# Designing a minibinder against a plasmid stabilization protein

A tryptophan lies toward one end of a largely helical site on the target, a plasmid stabilization protein from Pseudomonadota. A 92-residue minibinder met this site mainly through its third and fourth helices. All structures and binding effects described here were computed, not measured.

Target sequence: MASYQVLNTASYRIDEIYLYSWDQWGEAQAKRYIQGLFDCIEKIAKREVLWKVIPAEYEVSGYYTHYEKHFVYWRELSDGSVGIATILHQSMSIGDRLLEDL

Starting binder: ESFERRFEAFFEEYAREVEEKGLEDVEEEFAKRFKKFISKMSLDLGEAYIFLLSAFVSIYRSSSDPDFKRKLKKLYDAGRQLILEIFAEERR

This is the structural model for those sequences.
């Protein structure tokens, strides 16, 4: 089984996404969205999705993968597992939020 | 029967105890019992996370007591951390 960890900042973002999704579309939709997010994370750990390198201009190292309306930011940890560092809405200003979250 | 309902019942029990006894008297036992509870289920991280999060939000939004809500959130934060730690260890 592919190894991954959800880092603390990412866990807070997951909770925020769930609450926002519940408020906009209801509980059933929020659960489906988050389950799909975790399915995507498992595929990241297996390298079964497309990913891109975070542009150098943001001065952080790592990768990102697109999931629905969000970008999942991740990196390889020192033990070889995948660390999910943060999850940001695709419309957000990335520079300040990436530095703050990473 | 369903894992989701078992999560709700488990979390509701300790939410009631937090209201009656205070967080300090409940938190340590919750951690021990929750680890056992999770270890007996065949869940992946996403399932466990969603079940805990949805149980928390359901109870949280049904209360109008801000002190209870604050204590409940601390209990949820403890449970979330335990899930993340348990599944990280199992994957090694």
């Amino acid at each position: 089984m592919a190894s991954y960890q959800v880092l603390n900042t990412a866990s807070y973002r997951i909770d925020e996404i769930y609450l926002y999704s519940w408020d906009q579309w209801g509980e059933a939709q929020a659960k489906r969205y988050i389950q799909g997010l975790f399915d995507c994370i498992e595929k990241i750990a297996k390298r079964e999705v497309l990913w891109k390198v975070i542009p150098a201009e943001y001065e952080v190292s790592g990768y990102y993968t697109h999931y629905e309306k969000h970008f999942v930011y991740w990196r390889e940890l020192s033990d070889g597992s995948v660390g999910i560092a943060t999850i940001l809405h695709q419309s957000m200003s990335i520079g300040d939020r990436l530095l703050e979250d990473l | 029967e369903s894992f989701e309902r078992r999560f709700e019942a488990f979390f509701e029990e300790y939410a009631r105890e937090v209201e009656e006894k205070g967080l300090e008297d409940v938190e340590e036992e919750f951690a021990k019992r929750f680890k056992k509870f999770i270890s007996k289920m065949s869940l992946d991280l996403g399932e466990a996370y969603i079940f805990l999060l949805s149980a928390f939000v359901s109870i949280y939004r049904s209360s109008s007591d801000p002190d209870f809500k604050r204590k409940l959130k601390k209990l949820y934060d403890a449970g979330r951390q335990l899930i993340l730690e348990i599944f990280a260890e199992e994957r090694r």

Each mutant was built on the template, meaning the best design so far, and compared with it. All mutations were in the binder.

## 1. Y49F and R80A

Y49, on helix 3, packed against target I14 and F38 and hydrogen-bonded to D15 and the S11 backbone. R80, on helix 4, touched target Y12 and formed a salt bridge with D15.

With this pair, predicted binding got much worse. The complex could not be modelled reliably, leaving no new contacts to interpret. Removing two partners of target D15 together may have been too costly.

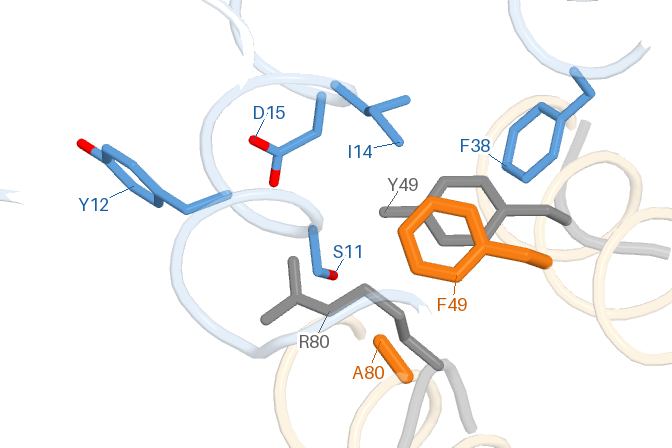
Y49F and R80A near target S11, Y12 and D15, with old side chains gray, new ones orange and target residues blue. These views use one predicted model apiece and draw its polar contacts as dashes; a bond that most other predictions lack is treated as absent in the text.

## 2. S54N and L84Y

S54, on helix 3, grazed target Y18, E27 and K31, while L84, on helix 4, rested on target V6.

The pair was likely a setback. N54 hydrogen-bonded to target Y18 and E27, and Y84 reached V6, S11 and F38. However, binder Y49 lost its bond to the target S11 backbone, so the larger residues may have disturbed an existing fit.

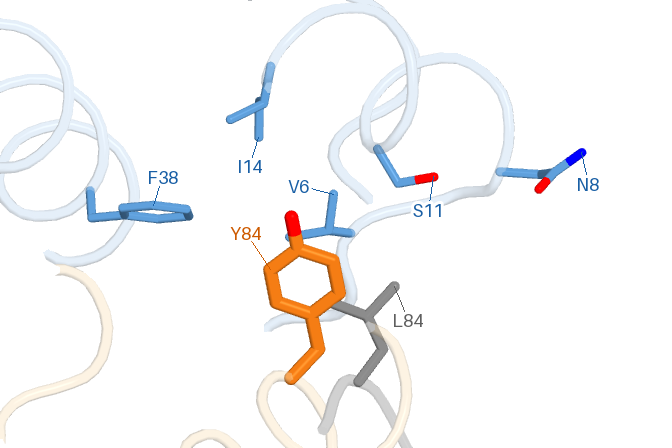
L84Y beside target V6, S11 and F38.

## 3. S58R and A88F

S58, on helix 3, only brushed target W22, as A88, on helix 4, did target Q5.

Engineered into the template, these mutations tightened predicted binding, and both were carried forward. R58 formed a salt bridge with target E27, despite the positive K31 nearby, and F88 lay against target strand residues Y4 and Q5. Either the charge pairing or the added packing could have helped.

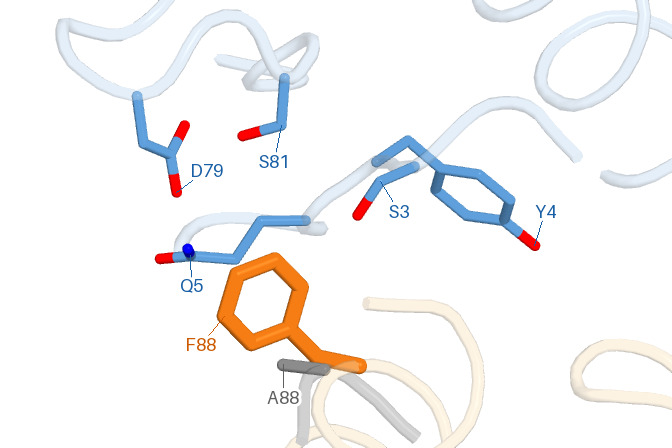
A88F beside target S3, Y4 and Q5.

## 4. E47W and R80H

E47, on helix 3, skimmed target Q35. R80 lay against target S11 and Y12 and paired with D15.

The computed effect on binding was strongly unfavorable. W47 packed against target Q35, while H80 hydrogen-bonded to S11 but made no salt bridge. Bulk at position 47 or a poorly suited ring at 80 may have been responsible.

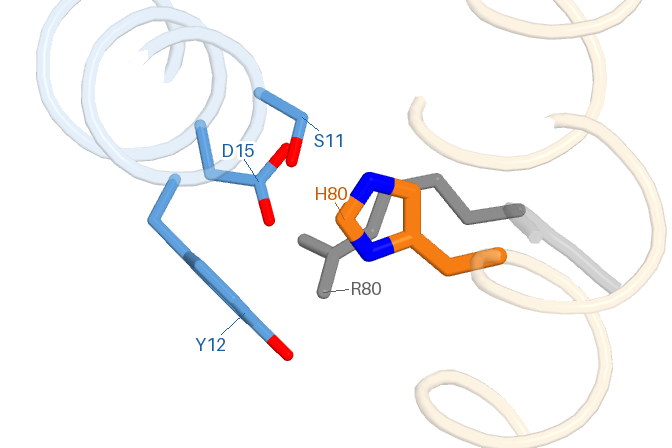
R80H beside target S11, Y12 and D15.

## 5. R58K and R91F

R58 paired with target E27. R91, on helix 4, touched target M1 and Y4 and formed a salt bridge with E42.

Against the target, this mutant was predicted to perform on par with the template, which was retained. K58 kept the bridge to target E27 and added contact with W22, whereas F91 only grazed M1 and S3. Lysine apparently substituted for arginine, and the bridge to E42 seemed dispensable.

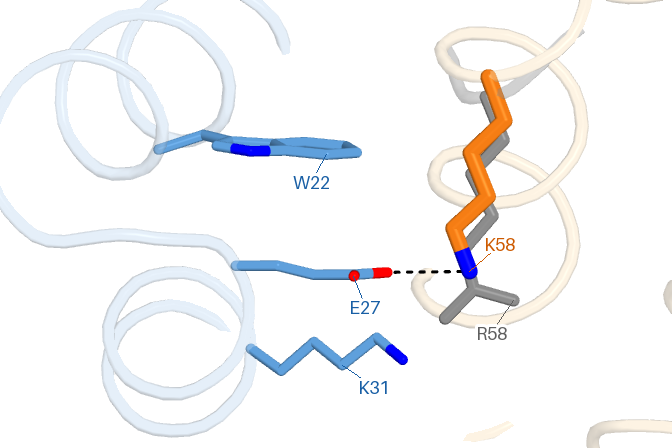
R58K beside target W22, E27 and K31.

## 6. Y76H and R91W

Y76, on helix 4, packed against target D15 and hydrogen-bonded to it. R91 contacted target M1, Y4 and E42.

Probably, these mutations left the binder holding the target less tightly. H76 scarcely reached target D15, and W91 found no lasting contact. Since replacing R91 had just been tolerated, the lost tyrosine hydrogen bond was the likelier cause.

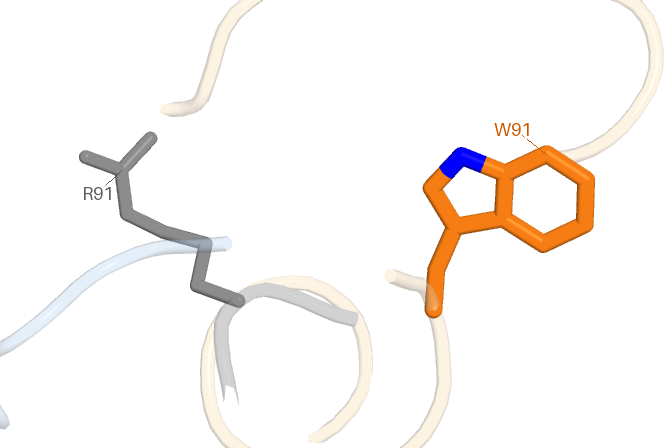
R91W, with the old binder laid onto the new pose and no target residue close enough to draw.

## 7. R80W and Q81M

R80 contacted target S11, Y12 and D15, and its helix 4 neighbor Q81 brushed target N8.

Here, modelled binding got far worse. W80 touched only target S11, and M81 made no stable contact. Binder Y76, L84 and R91 also lost interactions, suggesting that the new side chains, perhaps the bulky indole especially, unsettled helix 4 on the target.

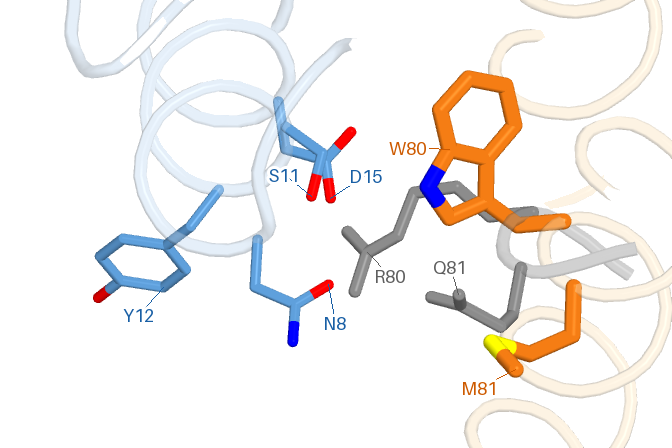
R80W and Q81M near target N8, S11, Y12 and D15.

## 8. L45P and V57L

L45, early in helix 3, packed against target Y4 and F38. Farther along, V57 sat among target Y18, L19 and W22.

The pair was likely a major setback. P45 merely grazed target Y4 and E42, while L57 kept valine's partners. Proline's loss of hydrophobic packing offered the simplest explanation, although crowding by leucine could not be excluded.

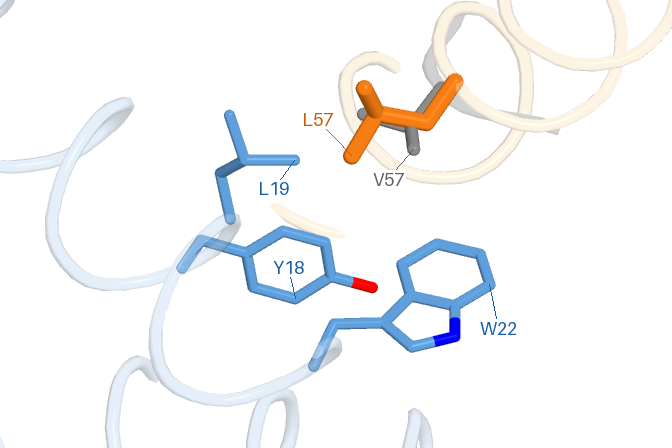
V57L among target Y18, L19 and W22.

## 9. I50D and R58F

I50, on helix 3, lay against target K31, I34 and Q35, and R58 paired with target E27.

Built into the template, the mutations greatly loosened predicted binding. D50 gained a salt bridge with target K31 but lost the packing, and F58 rested on W22 and E27 without a charge pair. Placing a carboxylate by a partly nonpolar surface was plausibly expensive, as was giving up the E27 bridge.

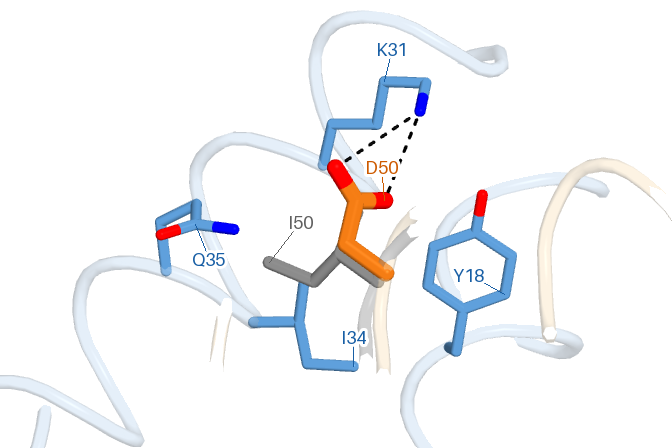
I50D near target K31, I34 and Q35.

## 10. V57G and R61F

V57 packed against target Y18, L19 and W22. One helical turn away, R61 formed a salt bridge with target D23.

The computed effect was favorable, and this mutant became the template. G57 hardly touched the target, but F61 covered target L19, W22 and D23, and the binder's G46 backbone gained a hydrogen bond to target Y4. Glycine may have made room for the helix to settle with the new ring on this hydrophobic patch, though neither mutation was tested alone.

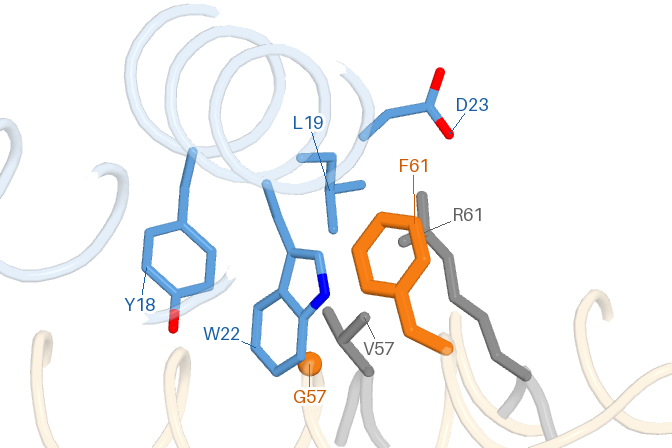
V57G and R61F beside target Y18, L19, W22 and D23.

## 11. G57M and R80K

G57 skimmed target Y18 and W22. R80 hydrogen-bonded to target S11, packed against S11 and Y12, and paired with D15.

This mutant was predicted to perform worse than the template. M57 packed against target Y18 and L19, while K80 kept the polar contacts but lost Y12. The bond from binder G46 to target Y4 disappeared, hinting that refilling position 57 shifted the helix.

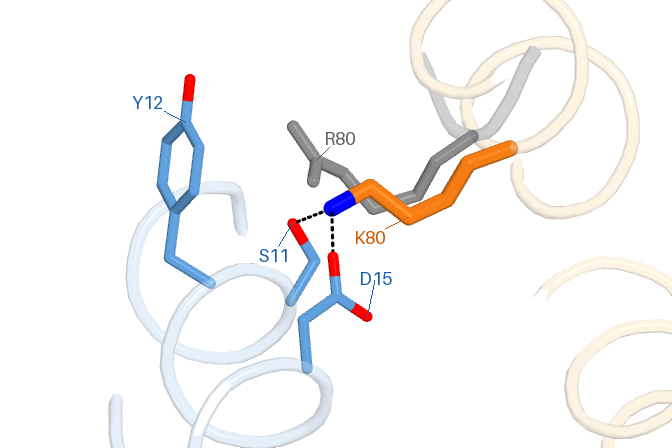
R80K beside target S11, Y12 and D15.

## 12. F56R and L84Q

F56, on helix 3, rested on target L19, while L84 now only brushed target V6 and S11.

Probably, the pair left the binder attached far less tightly. R56 still touched target L19 and paired with D15, and Q84 hydrogen-bonded to the V6 backbone. Yet binder Y49 lost both its hydrogen bonds, perhaps because arginine competed for target D15.

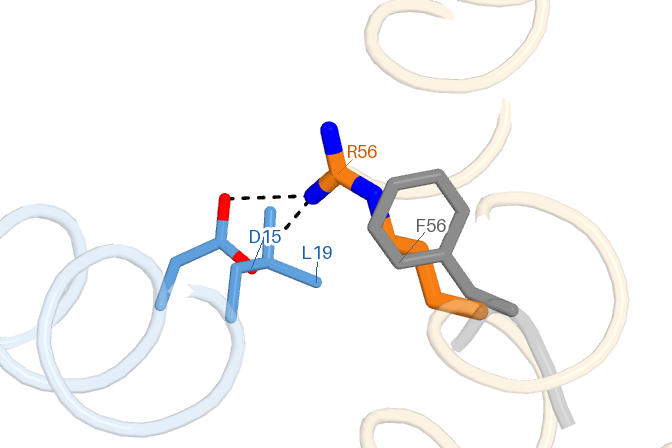
F56R beside target D15 and L19.

## 13. R80A and F88Y

R80 engaged target S11, Y12 and D15, and F88 lay on target Q5.

With these mutations, predicted binding stayed about where it was, and the template was unchanged. A80 made no lasting contact, while Y88 remained on target Q5. Binder Y49 gained a hydrogen bond to target S11, possibly compensating. R80 thus appeared dispensable here, casting suspicion on Y49F in the first mutant, although that template differed.

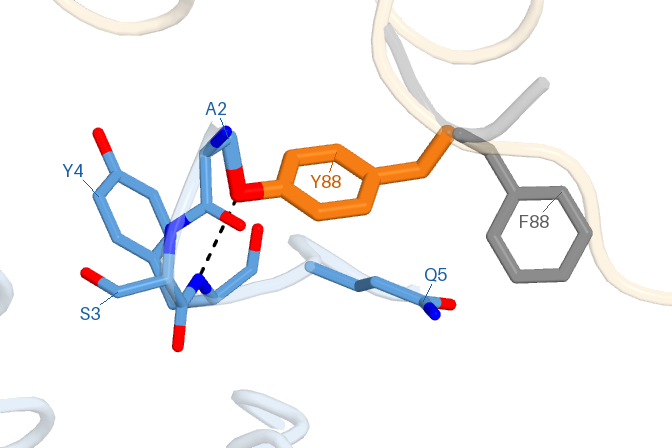
F88Y beside target S3, Y4 and Q5.

## 14. I50H and Y76I

I50 packed against target I34, Q35 and F38, and Y76 hydrogen-bonded to target D15.

The combination was likely a severe setback. H50 only grazed target I34 and Q35, I76 lost steady contact, and binder Y49 also stopped bonding to target D15. Weaker nonpolar packing and the loss of both tyrosine bonds to that aspartate could each have contributed.

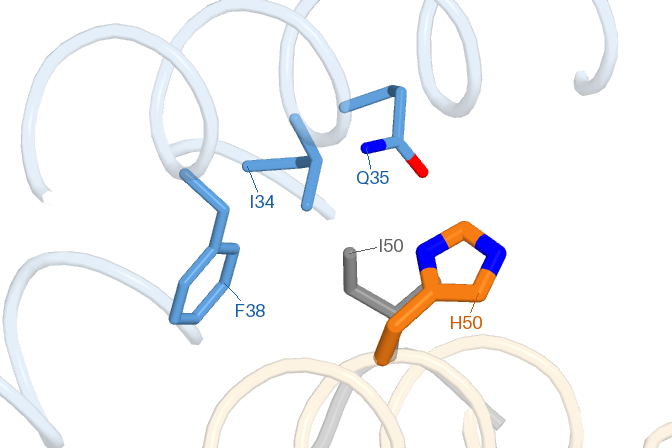
I50H near target I34, Q35 and F38.

## 15. F88A and R91L

Near the end of helix 4, F88 touched target Q5, and R91 touched target S3.

Introduced into the template, the mutations roughly preserved predicted binding and were not carried forward. A88 scarcely reached target Q5, but L91 packed against it. Either leucine made up for the missing ring, or this end contributed little.

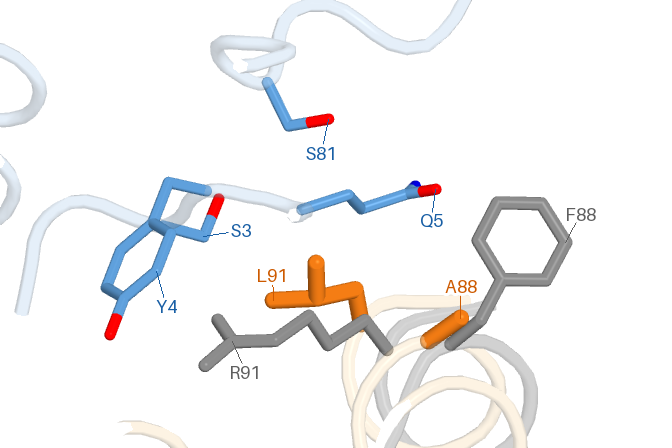
F88A and R91L near target S3, Y4 and Q5.

## 16. F61V and L84I

F61 covered target L19, W22 and D23, while L84 lightly touched target V6 and S11.

The computed effect was essentially null, so the template stood. V61 retained contact with target W22, and I84 remained peripheral. A smaller hydrophobic group against the tryptophan apparently sufficed.

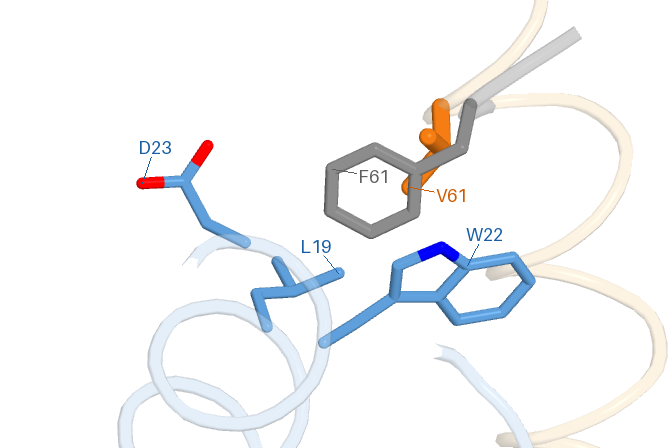
F61V beside target L19, W22 and D23.

## What the target wants from a binder

The best design was mutant 10, which carried V57G, S58R, R61F and A88F and was predicted to bind far better than the start.

Final binder: ESFERRFEAFFEEYAREVEEKGLEDVEEEFAKRFKKFISKMSLDLGEAYIFLLSAFGRIYFSSSDPDFKRKLKKLYDAGRQLILEIFFEERR

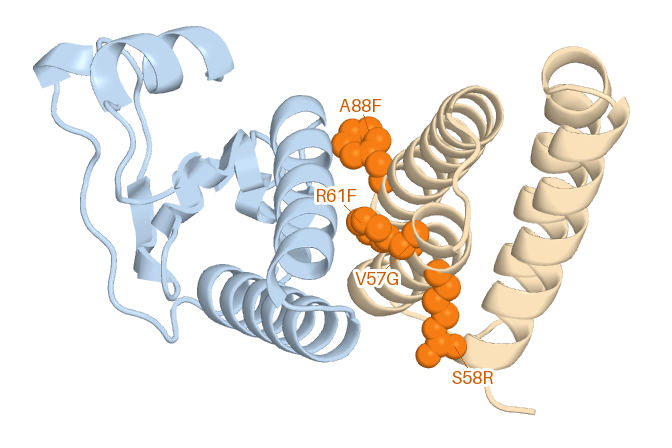
The final complex, with the target pale blue, the binder pale orange and side chains that differ from the start as orange spheres.

Because mutations came in pairs, preferences at single positions remain inferences. The predictions favored tyrosines at binder positions 49 and 76, both hydrogen-bonding to target D15. They also favored hydrophobic residues at 45, 50 and 56, facing target Y4, I34 and L19 respectively. Around target W22, they favored glycine at binder position 57 combined with a hydrophobic residue at 61, plus arginine or lysine at 58 to pair with target E27.

Binder positions 88 and 91 were permissive, and 80 tolerated alanine, although mutants with histidine, tryptophan or lysine there fared worse. The predictions argued against proline at 45, polar residues at 50, and new contacts gained at the expense of the hydrogen bonds made by binder Y49.